# Reading a minibinder's interface with a UPF0102 protein

The surface our binder covers is one face of a helix, together with a neighbouring strand and loops, and it mixes hydrophobic and charged side chains. It belongs to the UPF0102 protein B8X00_00290 from Acetobacter.

Target sequence: MVERRLSQQAADVHNIANKCSAQQVPASAAKRARGYESYKRGLAAEEAVCQRLRAAGWSILLQRAKTRRGEIDIVAQNGATICFVEVKQRQTLRGAAECLSVTQSRRLYRAAECLLQSHPYWQYENLRFDLFMLDAQGQMEWLEDIIRQM

Starting minibinder, 67 residues: MKKSKEEVYNYLRVRIKFLQAIDKDFKPKYSLEELKNMTLEELEEASKELRKISKKIYKKHGLALDD

Predicted complex (target, then binder):
């Protein structure tokens, strides 16, 4: 039996690290530093959301899941429900809410379908889409079931 | 590239569950148990039918991708 596993690759991490290597000939070192700091804040926000989800009884199935239709921040499961979770971060919670757009929502839903097709043995009866909004102070708001029928 | 009954069945199951999540009016033509009992040829025909229905549902909800 040949074991061939598609290696989980954190392409965003590798991509940032490859481009943000220190001591390169700088066109703009400040821009690269801001990119790395923004990346680090995104990781901390996602981990905080994962911890909140776990405290609420969810198991984390995937983080930063890439598909040809886009990336999904977190995939979690609680019982028969799989939830696709988006994390938005801004200076205020109002700013985070305003970042959600119809176009980003379309990519999220189609990426979720792609991901489900690549994991056909996941067992579930229901699918849900949630949004977490975080401000610069770490205040967090959890919006459940944002797609429900609109 | 040859697809098994299991692969086509799993494709259909996922698509049906996804469509049910986004459209409360969607009623699948076949139950999952009925699909499990189909031949490969029947499953492939069901897949073609579901693809047409999927396009309508995606348009209804603003989720259509340009082909």
């Amino acid at each position: 039996m040949v074991e061939r596993r598609l290696s989980q690759q954190a392409a965003d991490v590798h991509n940032i690290a490859n481009k943000c290597s220190a001591q390169q000939v700088p066109a703009s070192a400040a821009k690269r530093a801001r990119g790395y700091e923004s990346y680090k804040r995104g990781l901390a926000a996602e981990e905080a959301v994962c911890q909140r989800l776990r405290a609420a009884g969810w198991s984390i199935l995937l983080q930063r899941a890439k598909t040809r239709r886009g990336e999904i921040d977190i995939v979690a499961q609680n019982g028969a429900t799989i939830c696709f979770v988006e994390v938005k971060q801004r200076q205020t919670l109002r700013g985070a809410a305003e970042c959600l757009s119809v176009t980003q929502s379309r990519r999220l839903y189609r990426a979720a379908e792609c991901l489900l097709q690549s994991h056909p043995y996941w067992q579930y009866e229901n699918l849900r889409f949630d949004l977490f909004m975080l401000d610069a102070q770490g205040q967090m708001e959890w919006l459940e079931d944002i797609i429900r029928q609109m | 590239m040859k697809k098994s009954k299991e692969e086509v069945y799993n494709y259909l199951r996922v698509r049906i569950k996804f469509l049910q999540a986004i459209d409360k009016d969607f009623k699948p033509k076949y139950s999952l148990e009925e699909l499990k009992n189909m031949t490969l040829e029947e499953l492939e025909e069901a897949s073609k039918e579901l693809r047409k229905i999927s396009k309508k549902i995606y348009k209804k909800h603003g989720l259509a991708l340009d082909d």

The binder's first helix lies against target residues including Glu113, Leu116 and Leu127, while its third helix and the following loop meet the target's Arg106, Tyr109 and Arg110. All structures and outcomes here are computed rather than measured, so real binding may differ. Each mutant is made from the running best and compared with it.

## R15K

Does R15K help or harm binding? It helps, the prediction says. The binder's Arg15, on the first helix, packs against the target's Glu113 and forms a salt bridge with it. Lys15 keeps the bridge without the packing, so the contacts alone don't explain the gain. This mutant becomes the running best.

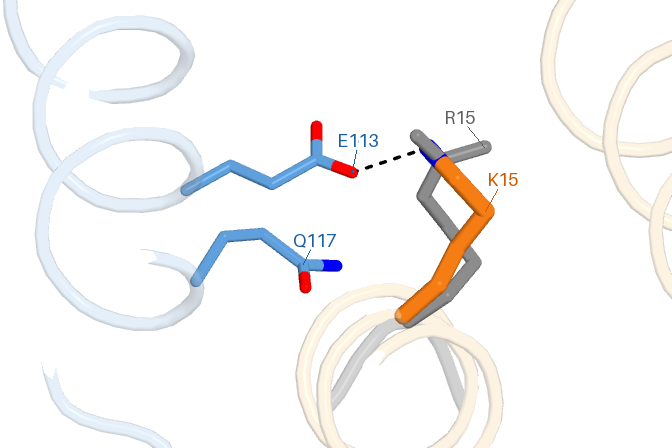
R15K beside target Glu113 and Gln117, with the old side chain gray, the new one orange and target residues blue. Throughout, dashed lines are the polar contacts of just the one model drawn; only those that persist from model to model count as bonds in the text.

## E6L+F18R+G62Q

What is the predicted effect of E6L+F18R+G62Q? Negative, and strongly so. The binder's Phe18 lies against the target's Tyr109, Glu113 and Leu127. The mutant docks differently, with its Leu6 occupying that patch and its Arg18 over by target Met150. Binder position 62 loses its backbone hydrogen bond to target Arg106. Plausibly the largely hydrophobic patch rejects a charge, though any of the mutations could contribute.

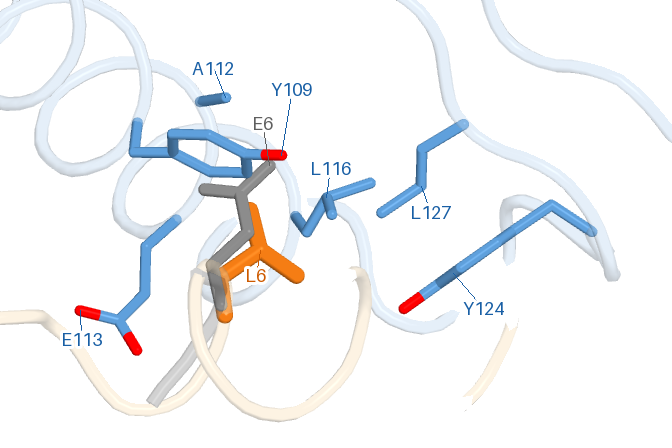
E6L among target Tyr109, Glu113, Leu116 and Leu127, with the old binder laid onto the new pose.

## Y11Q+R13K+K15R

Does Y11Q+R13K+K15R push affinity up or down? Down, as modelled. The binder's Gln11 meets target Gln117 just as tyrosine does, but its Lys13 has no steady partner, and its Leu63 loses a backbone hydrogen bond to target Arg110. K15R restores the packing on target Glu113 and undoes a favorable mutation, which probably accounts for part of the decline.

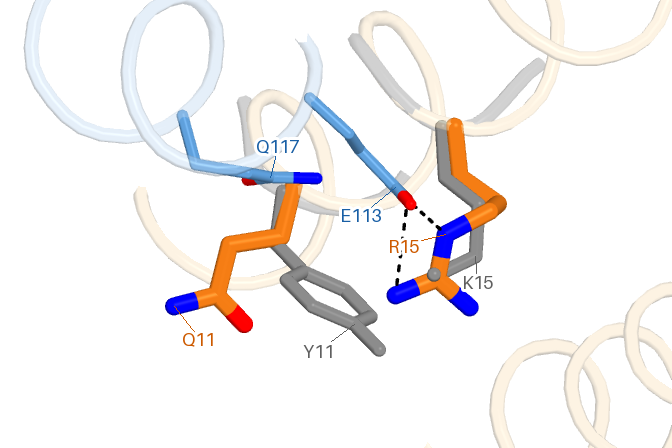
K15R and Y11Q beside target Glu113 and Gln117.

## R13M

Is R13M likely to strengthen binding? No, it is predicted to weaken it. The binder's Arg13 only brushes the target's Pro120, Trp122, Gln123 and Tyr124, and methionine brushes Pro120 alone. Elsewhere, binder Lys17 loses its salt bridge to target Glu125, and binder Leu63 its bond to Arg110. Even with so little direct contact, a positive charge at 13 may help seat the helix.

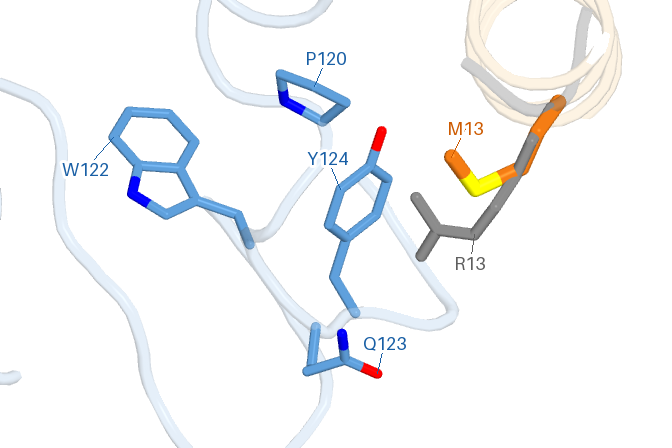
R13M beside target Pro120, Trp122, Gln123 and Tyr124.

## K15H+H61M+G62E

Does K15H+H61M+G62E disrupt association? Yes, severely, in the prediction. The binder's Glu62 gains a salt bridge to target Arg106, and its Met61 rests on Met150. But the pose shifts, binder His15 offers target Glu113 a hydrogen bond in place of a salt bridge, and binder Lys17 loses its bridge to Glu125. The local gains appear to come at the first helix's expense.

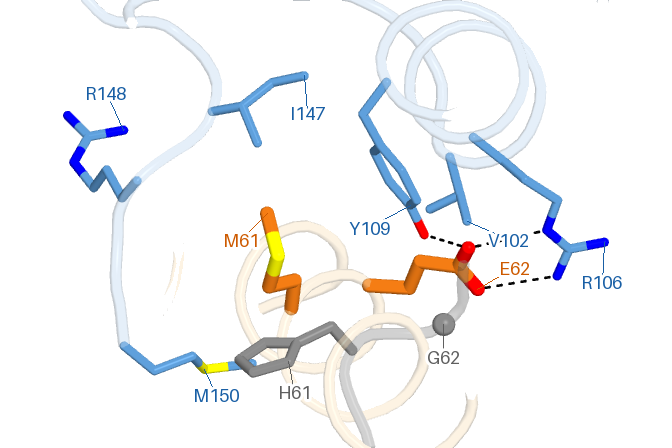
G62E and H61M with target Val102, Arg106, Tyr109 and Met150.

## Y11I+R13H+F18Y

Would you say Y11I+R13H+F18Y helps or harms? It greatly harms predicted binding, and the binder can no longer be placed reliably. Tyrosine at binder position 18 would bring a hydroxyl toward the patch around target Leu127, and burying a polar group is costly. Without trustworthy new contacts, and with three mutations together, that remains a guess.

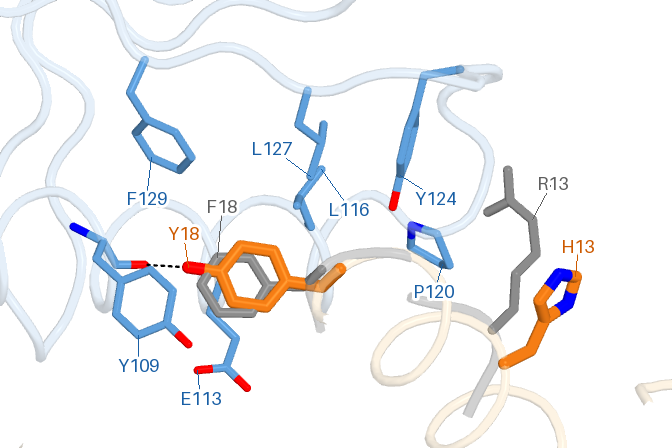
F18Y and R13H with target Tyr109, Glu113, Pro120, Tyr124 and Leu127.

## L63N+A64L+L65K

What effect should we expect from L63N+A64L+L65K? A very negative one, by the computation. In the running best, the binder's Leu63 lies against target Arg106 and Tyr109, and its Leu65 against Arg69, Arg106 and Arg110. The mutant's pose shifts: its Asn63 hardly reaches the target, its Leu64 meets target Leu100, and its Lys65 ends up by target Ile146 and the like-charged Arg148. Losing a hydrophobic anchor while adding positive charge among arginines could displace the loop.

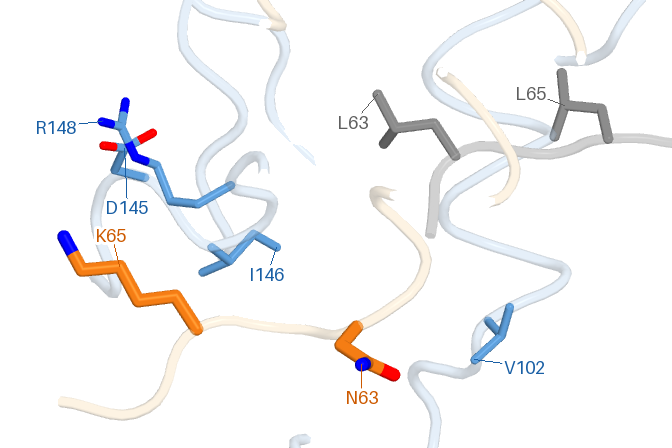
L65K and L63N near target Val102, Asp145, Ile146 and Arg148, with the old binder laid onto the new pose.

## N10F+R13T+F18W

Which way does N10F+R13T+F18W move affinity? Far down, according to the prediction. No dependable pose emerges, so we have no new contacts to read. The binder's Asn10 ordinarily rests on target Pro120 and its Phe18 against Tyr109, Glu113 and Leu127. Larger rings may crowd those sites, and losing the binder's Arg13 may add to the cost.

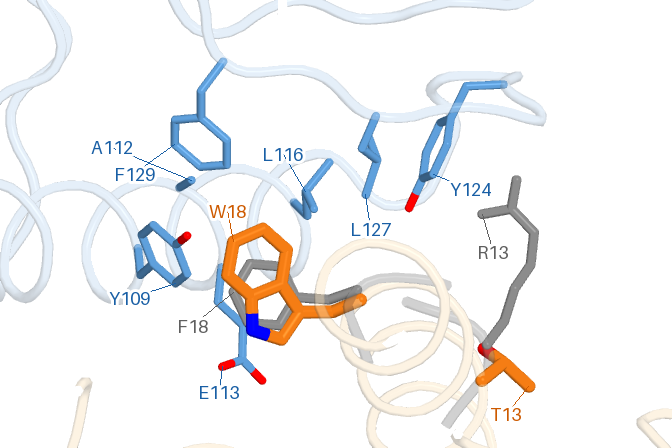
F18W and R13T with target Tyr109, Glu113, Leu116, Tyr124 and Leu127.

## R13K+L63M+L65S

Should R13K+L63M+L65S strengthen binding? No, it is predicted to be about neutral. The binder's Met63 covers target Arg106 and Tyr109 as leucine does, its Ser65 trades packing for a hydrogen bond to target Arg69, and its Lys13 keeps the positive charge while grazing Pro120. Enough of the chemistry seems to survive, but the running best still carries only R15K.

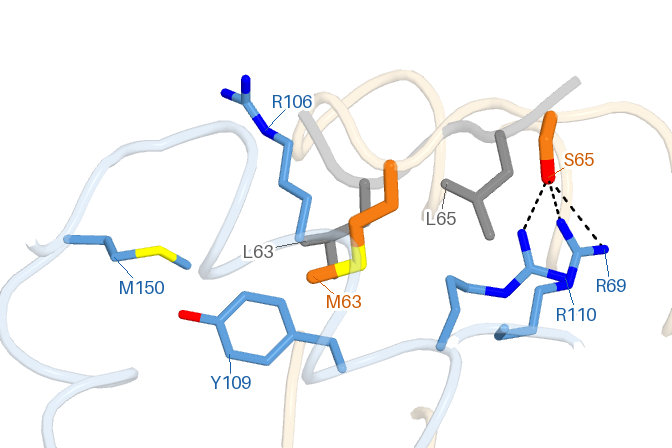
L63M and L65S with target Arg69, Arg106, Tyr109 and Arg110.

## E6G+Y58S+L63N

Is association disrupted by E6G+Y58S+L63N? Yes, the modelled association suffers badly. Binder position 6 loses its hydrogen bond to target Tyr121. The binder's Tyr58, on the third helix, leans on target Arg110 and hydrogen bonds to Glu113, whereas Ser58, like Asn63 in the loop, scarcely reaches the target. The pose shifts, perhaps because small polar side chains cannot supply the lost packing.

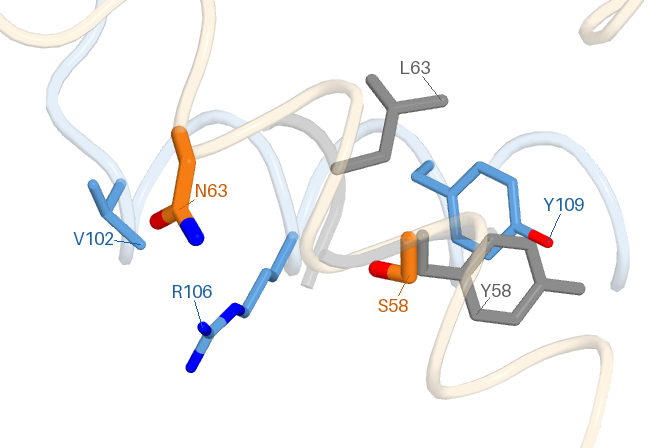
L63N and Y58S near target Val102, Arg106 and Tyr109, with the old binder laid onto the new pose.

## Y58D+G62R+L65Q

Is Y58D+G62R+L65Q a help or a harm? It is predicted to do great harm. The binder's Asp58 hydrogen bonds to target Tyr109, but its Arg62 puts a positive charge beside target Arg106, and its Gln65 and Leu63 lose their hold on the target's arginines. Repulsion and lost packing are both reasonable suspects.

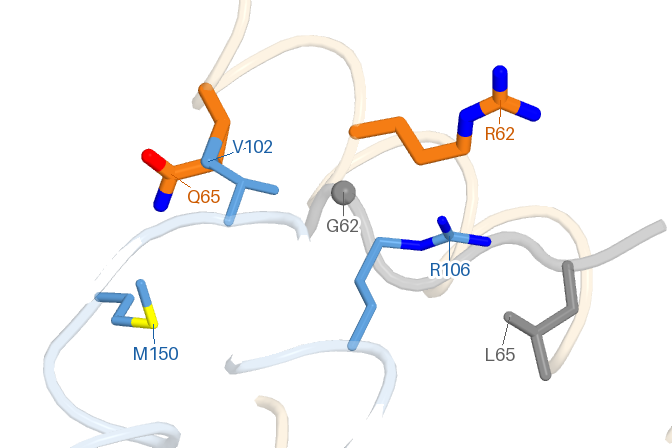
L65Q and G62R near target Val102, Arg106 and Met150, with the old binder laid onto the new pose.

## Y58N

What, is the computed effect of Y58N? Negative. Binder position 58 gives up target Arg110 and Glu113 for packing and a hydrogen bond with Tyr109. The binder's Leu63 also loses contact with target Arg106 and Arg110, and its Leu65 with Arg69. Since this mutation comes alone, we can infer that position 58 helps position the following loop.

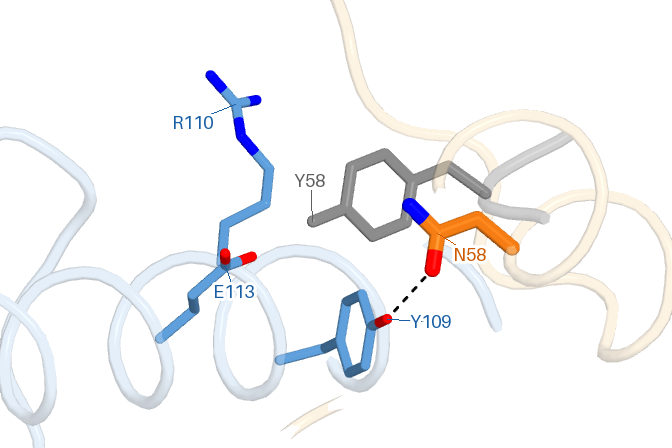
Y58N beside target Tyr109, Arg110 and Glu113.

## F18N+Y58R+D66E

Does affinity rise or fall with F18N+Y58R+D66E? Predicted affinity falls steeply, and the binder's placement becomes uncertain. Its Asp66 has no steady target contact to lose, so suspicion falls on replacing its Phe18 and Tyr58, both rings lying against the target's helix, with polar or charged side chains.

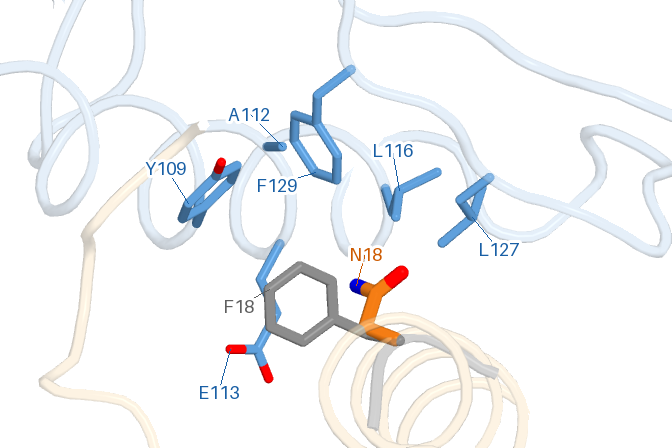
F18N among target Tyr109, Glu113, Leu116 and Leu127, with the mutant laid onto the earlier design's pose.

## N10V

Is N10V likely to tighten binding? No, binding is predicted to be much weaker. The binder's Val10 sits on target Pro120 just as asparagine does. Far away, binder Leu63 loses its backbone bond to target Arg110, while binder Ala64 gains one to Arg106. These contacts don't explain so large a drop. Valine branches close to the backbone, which may suit this helical position poorly.

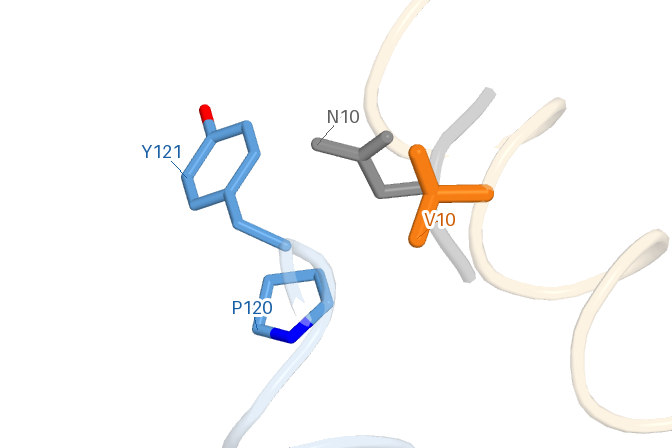
N10V beside target Pro120 and Tyr121.

## E6A+V14L+L65F

Does E6A+V14L+L65F disturb association? Yes, heavily, as computed, leaving no reliable pose. The binder's Val14 fits against target Leu116 and Gln117, where leucine might be too long. Yet Ala6 cannot make the binder's side-chain hydrogen bond to target Tyr121, and Phe65 adds bulk to the binder's loop, so we cannot assign the blame.

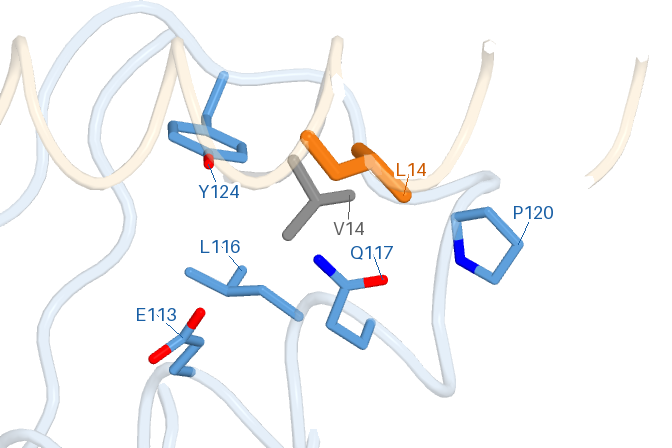
V14L with target Glu113, Leu116, Gln117, Pro120 and Tyr124.

## N10L+R13K+R51A

Does N10L+R13K+R51A help or harm? Neither, really, in the prediction. The binder's Leu10 keeps contact with target Pro120 and extends to Tyr121, while its Lys13 and Ala51 have no steady target partner. Leucine is tolerated in this company, suggesting that valine's difficulty at 10 lies in shape more than hydrophobicity. The running best stays as it is.

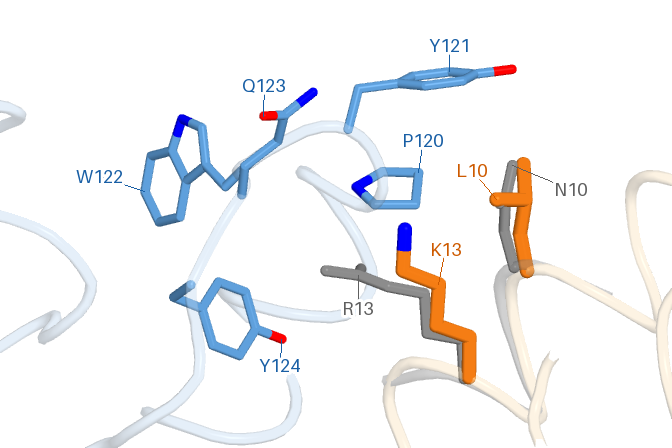
N10L and R13K with target Pro120, Tyr121, Trp122, Gln123 and Tyr124.

## V14R+K15H+F18Q

How would you sum up the effect of V14R+K15H+F18Q? Strongly negative for predicted binding, with no trustworthy pose to inspect. In the running best, the binder's Val14 and Phe18 cover target Leu116 and Leu127, and its Lys15 pairs with Glu113. Making the first two polar and the last mostly uncharged presumably undermines both packing and charge pairing.

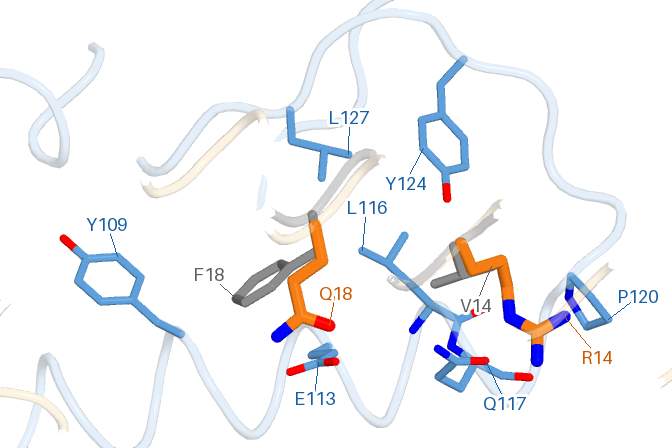
F18Q and V14R with target Tyr109, Glu113, Leu116 and Leu127, the mutant laid onto the earlier design's pose.

## F18I+I53V+L65D

Do you think F18I+I53V+L65D pushes affinity up or down? Up, as modelled. The binder's Ile18 keeps phenylalanine's target partners, Tyr109, Glu113 and Leu127, and adds Ala112 and Leu116. Its Asp65 replaces leucine's packing with salt bridges to target Arg106 and Arg110, and its Arg13 now engages target Tyr124. Binder position 53 has no steady target contact before or after.

Some contacts go, including binder Tyr58 against target Arg110. A closer hydrophobic fit and complementary charge probably outweigh them, though neither is tested alone. All three mutations join R15K in the running best.

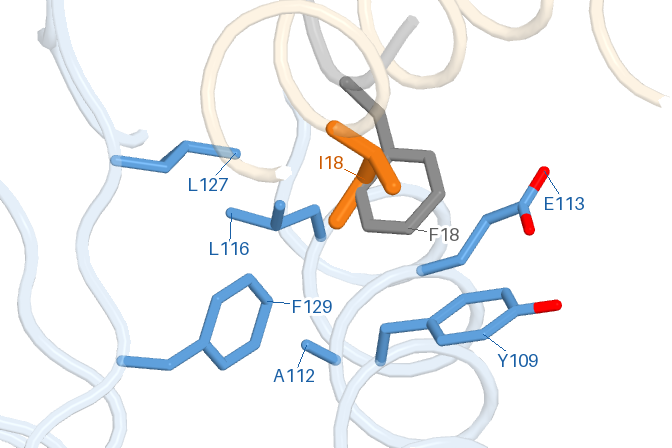
F18I among target Tyr109, Ala112, Glu113, Leu116, Leu127 and Phe129.

## N10H+Y58L+H61R

Is N10H+Y58L+H61R likely to strengthen binding? Yes, stronger binding is predicted. The binder's Asn10 by now hydrogen bonds to the backbone of target Gln117, and His10 bonds to the backbones of both Leu116 and Gln117 while resting against Gln117 and Pro120. Binder Leu58 preserves tyrosine's packing on target Tyr109. Where the binder's His61 only grazes target Met150, the longer Arg61 hydrogen bonds to the backbones of Ile147 and Met150.

Binder Arg13 also gains a salt bridge to target Glu125, although binder Ile18 leaves Tyr109. The added polar contacts may explain the gain, but no single mutation can claim it. All three are carried forward.

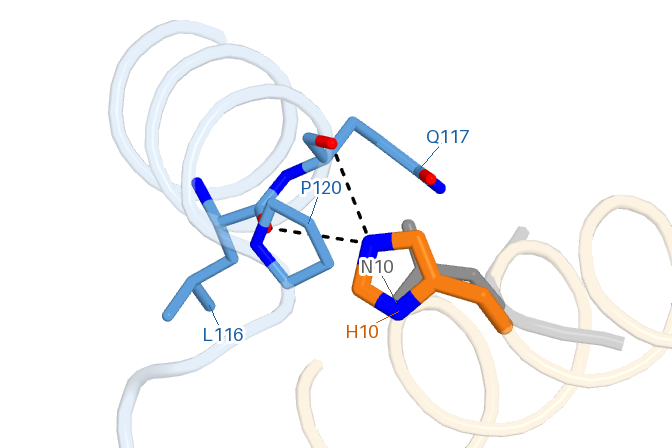
N10H beside target Leu116, Gln117 and Pro120.

## What this target wants from a binder

The overall best design carries N10H+R15K+F18I+I53V+Y58L+H61R+L65D. It is predicted to bind far better than the start, with a confidently modelled interface.

Final sequence: MKKSKEEVYHYLRVKIKILQAIDKDFKPKYSLEELKNMTLEELEEASKELRKVSKKILKKRGLADDD

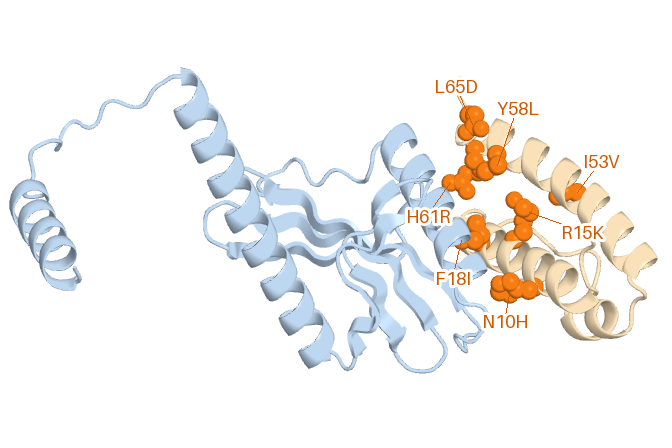
The whole final complex, with the target pale blue, the binder pale orange and side chains that differ from the start as orange spheres.

The predictions favor a hydrophobic stripe on the binder's first helix, with Val14, Ile18, Ala21 and Ile22 covering the target's Tyr109, Ala112, Leu116, Leu127 and Phe129. Binder position 18 accepts isoleucine or phenylalanine. Every mutant with something larger or more polar there fares far worse, though always alongside other mutations.

Beside that stripe, they favor positive charge: binder Lys15 for target Glu113, and binder Arg13 and Lys17 for target Glu125. Lysine outperforms arginine at binder position 15. At 10, the best design uses histidine to reach the target's backbone.

Toward the binder's other end, they favor sizeable, largely hydrophobic side chains at 58 and 63 against target Tyr109, a long hydrogen bond donor at 61, and an acid at 65 facing target Arg110. Much of this evidence comes from combined mutations.

The clearest things to avoid are N10V, R13M and Y58N, each predicted to weaken binding on its own. Less directly, the predictions also discourage replacing the binder's Val14 or Gly62, putting asparagine at 63, or adding positive charge to the loop that faces the target's arginines.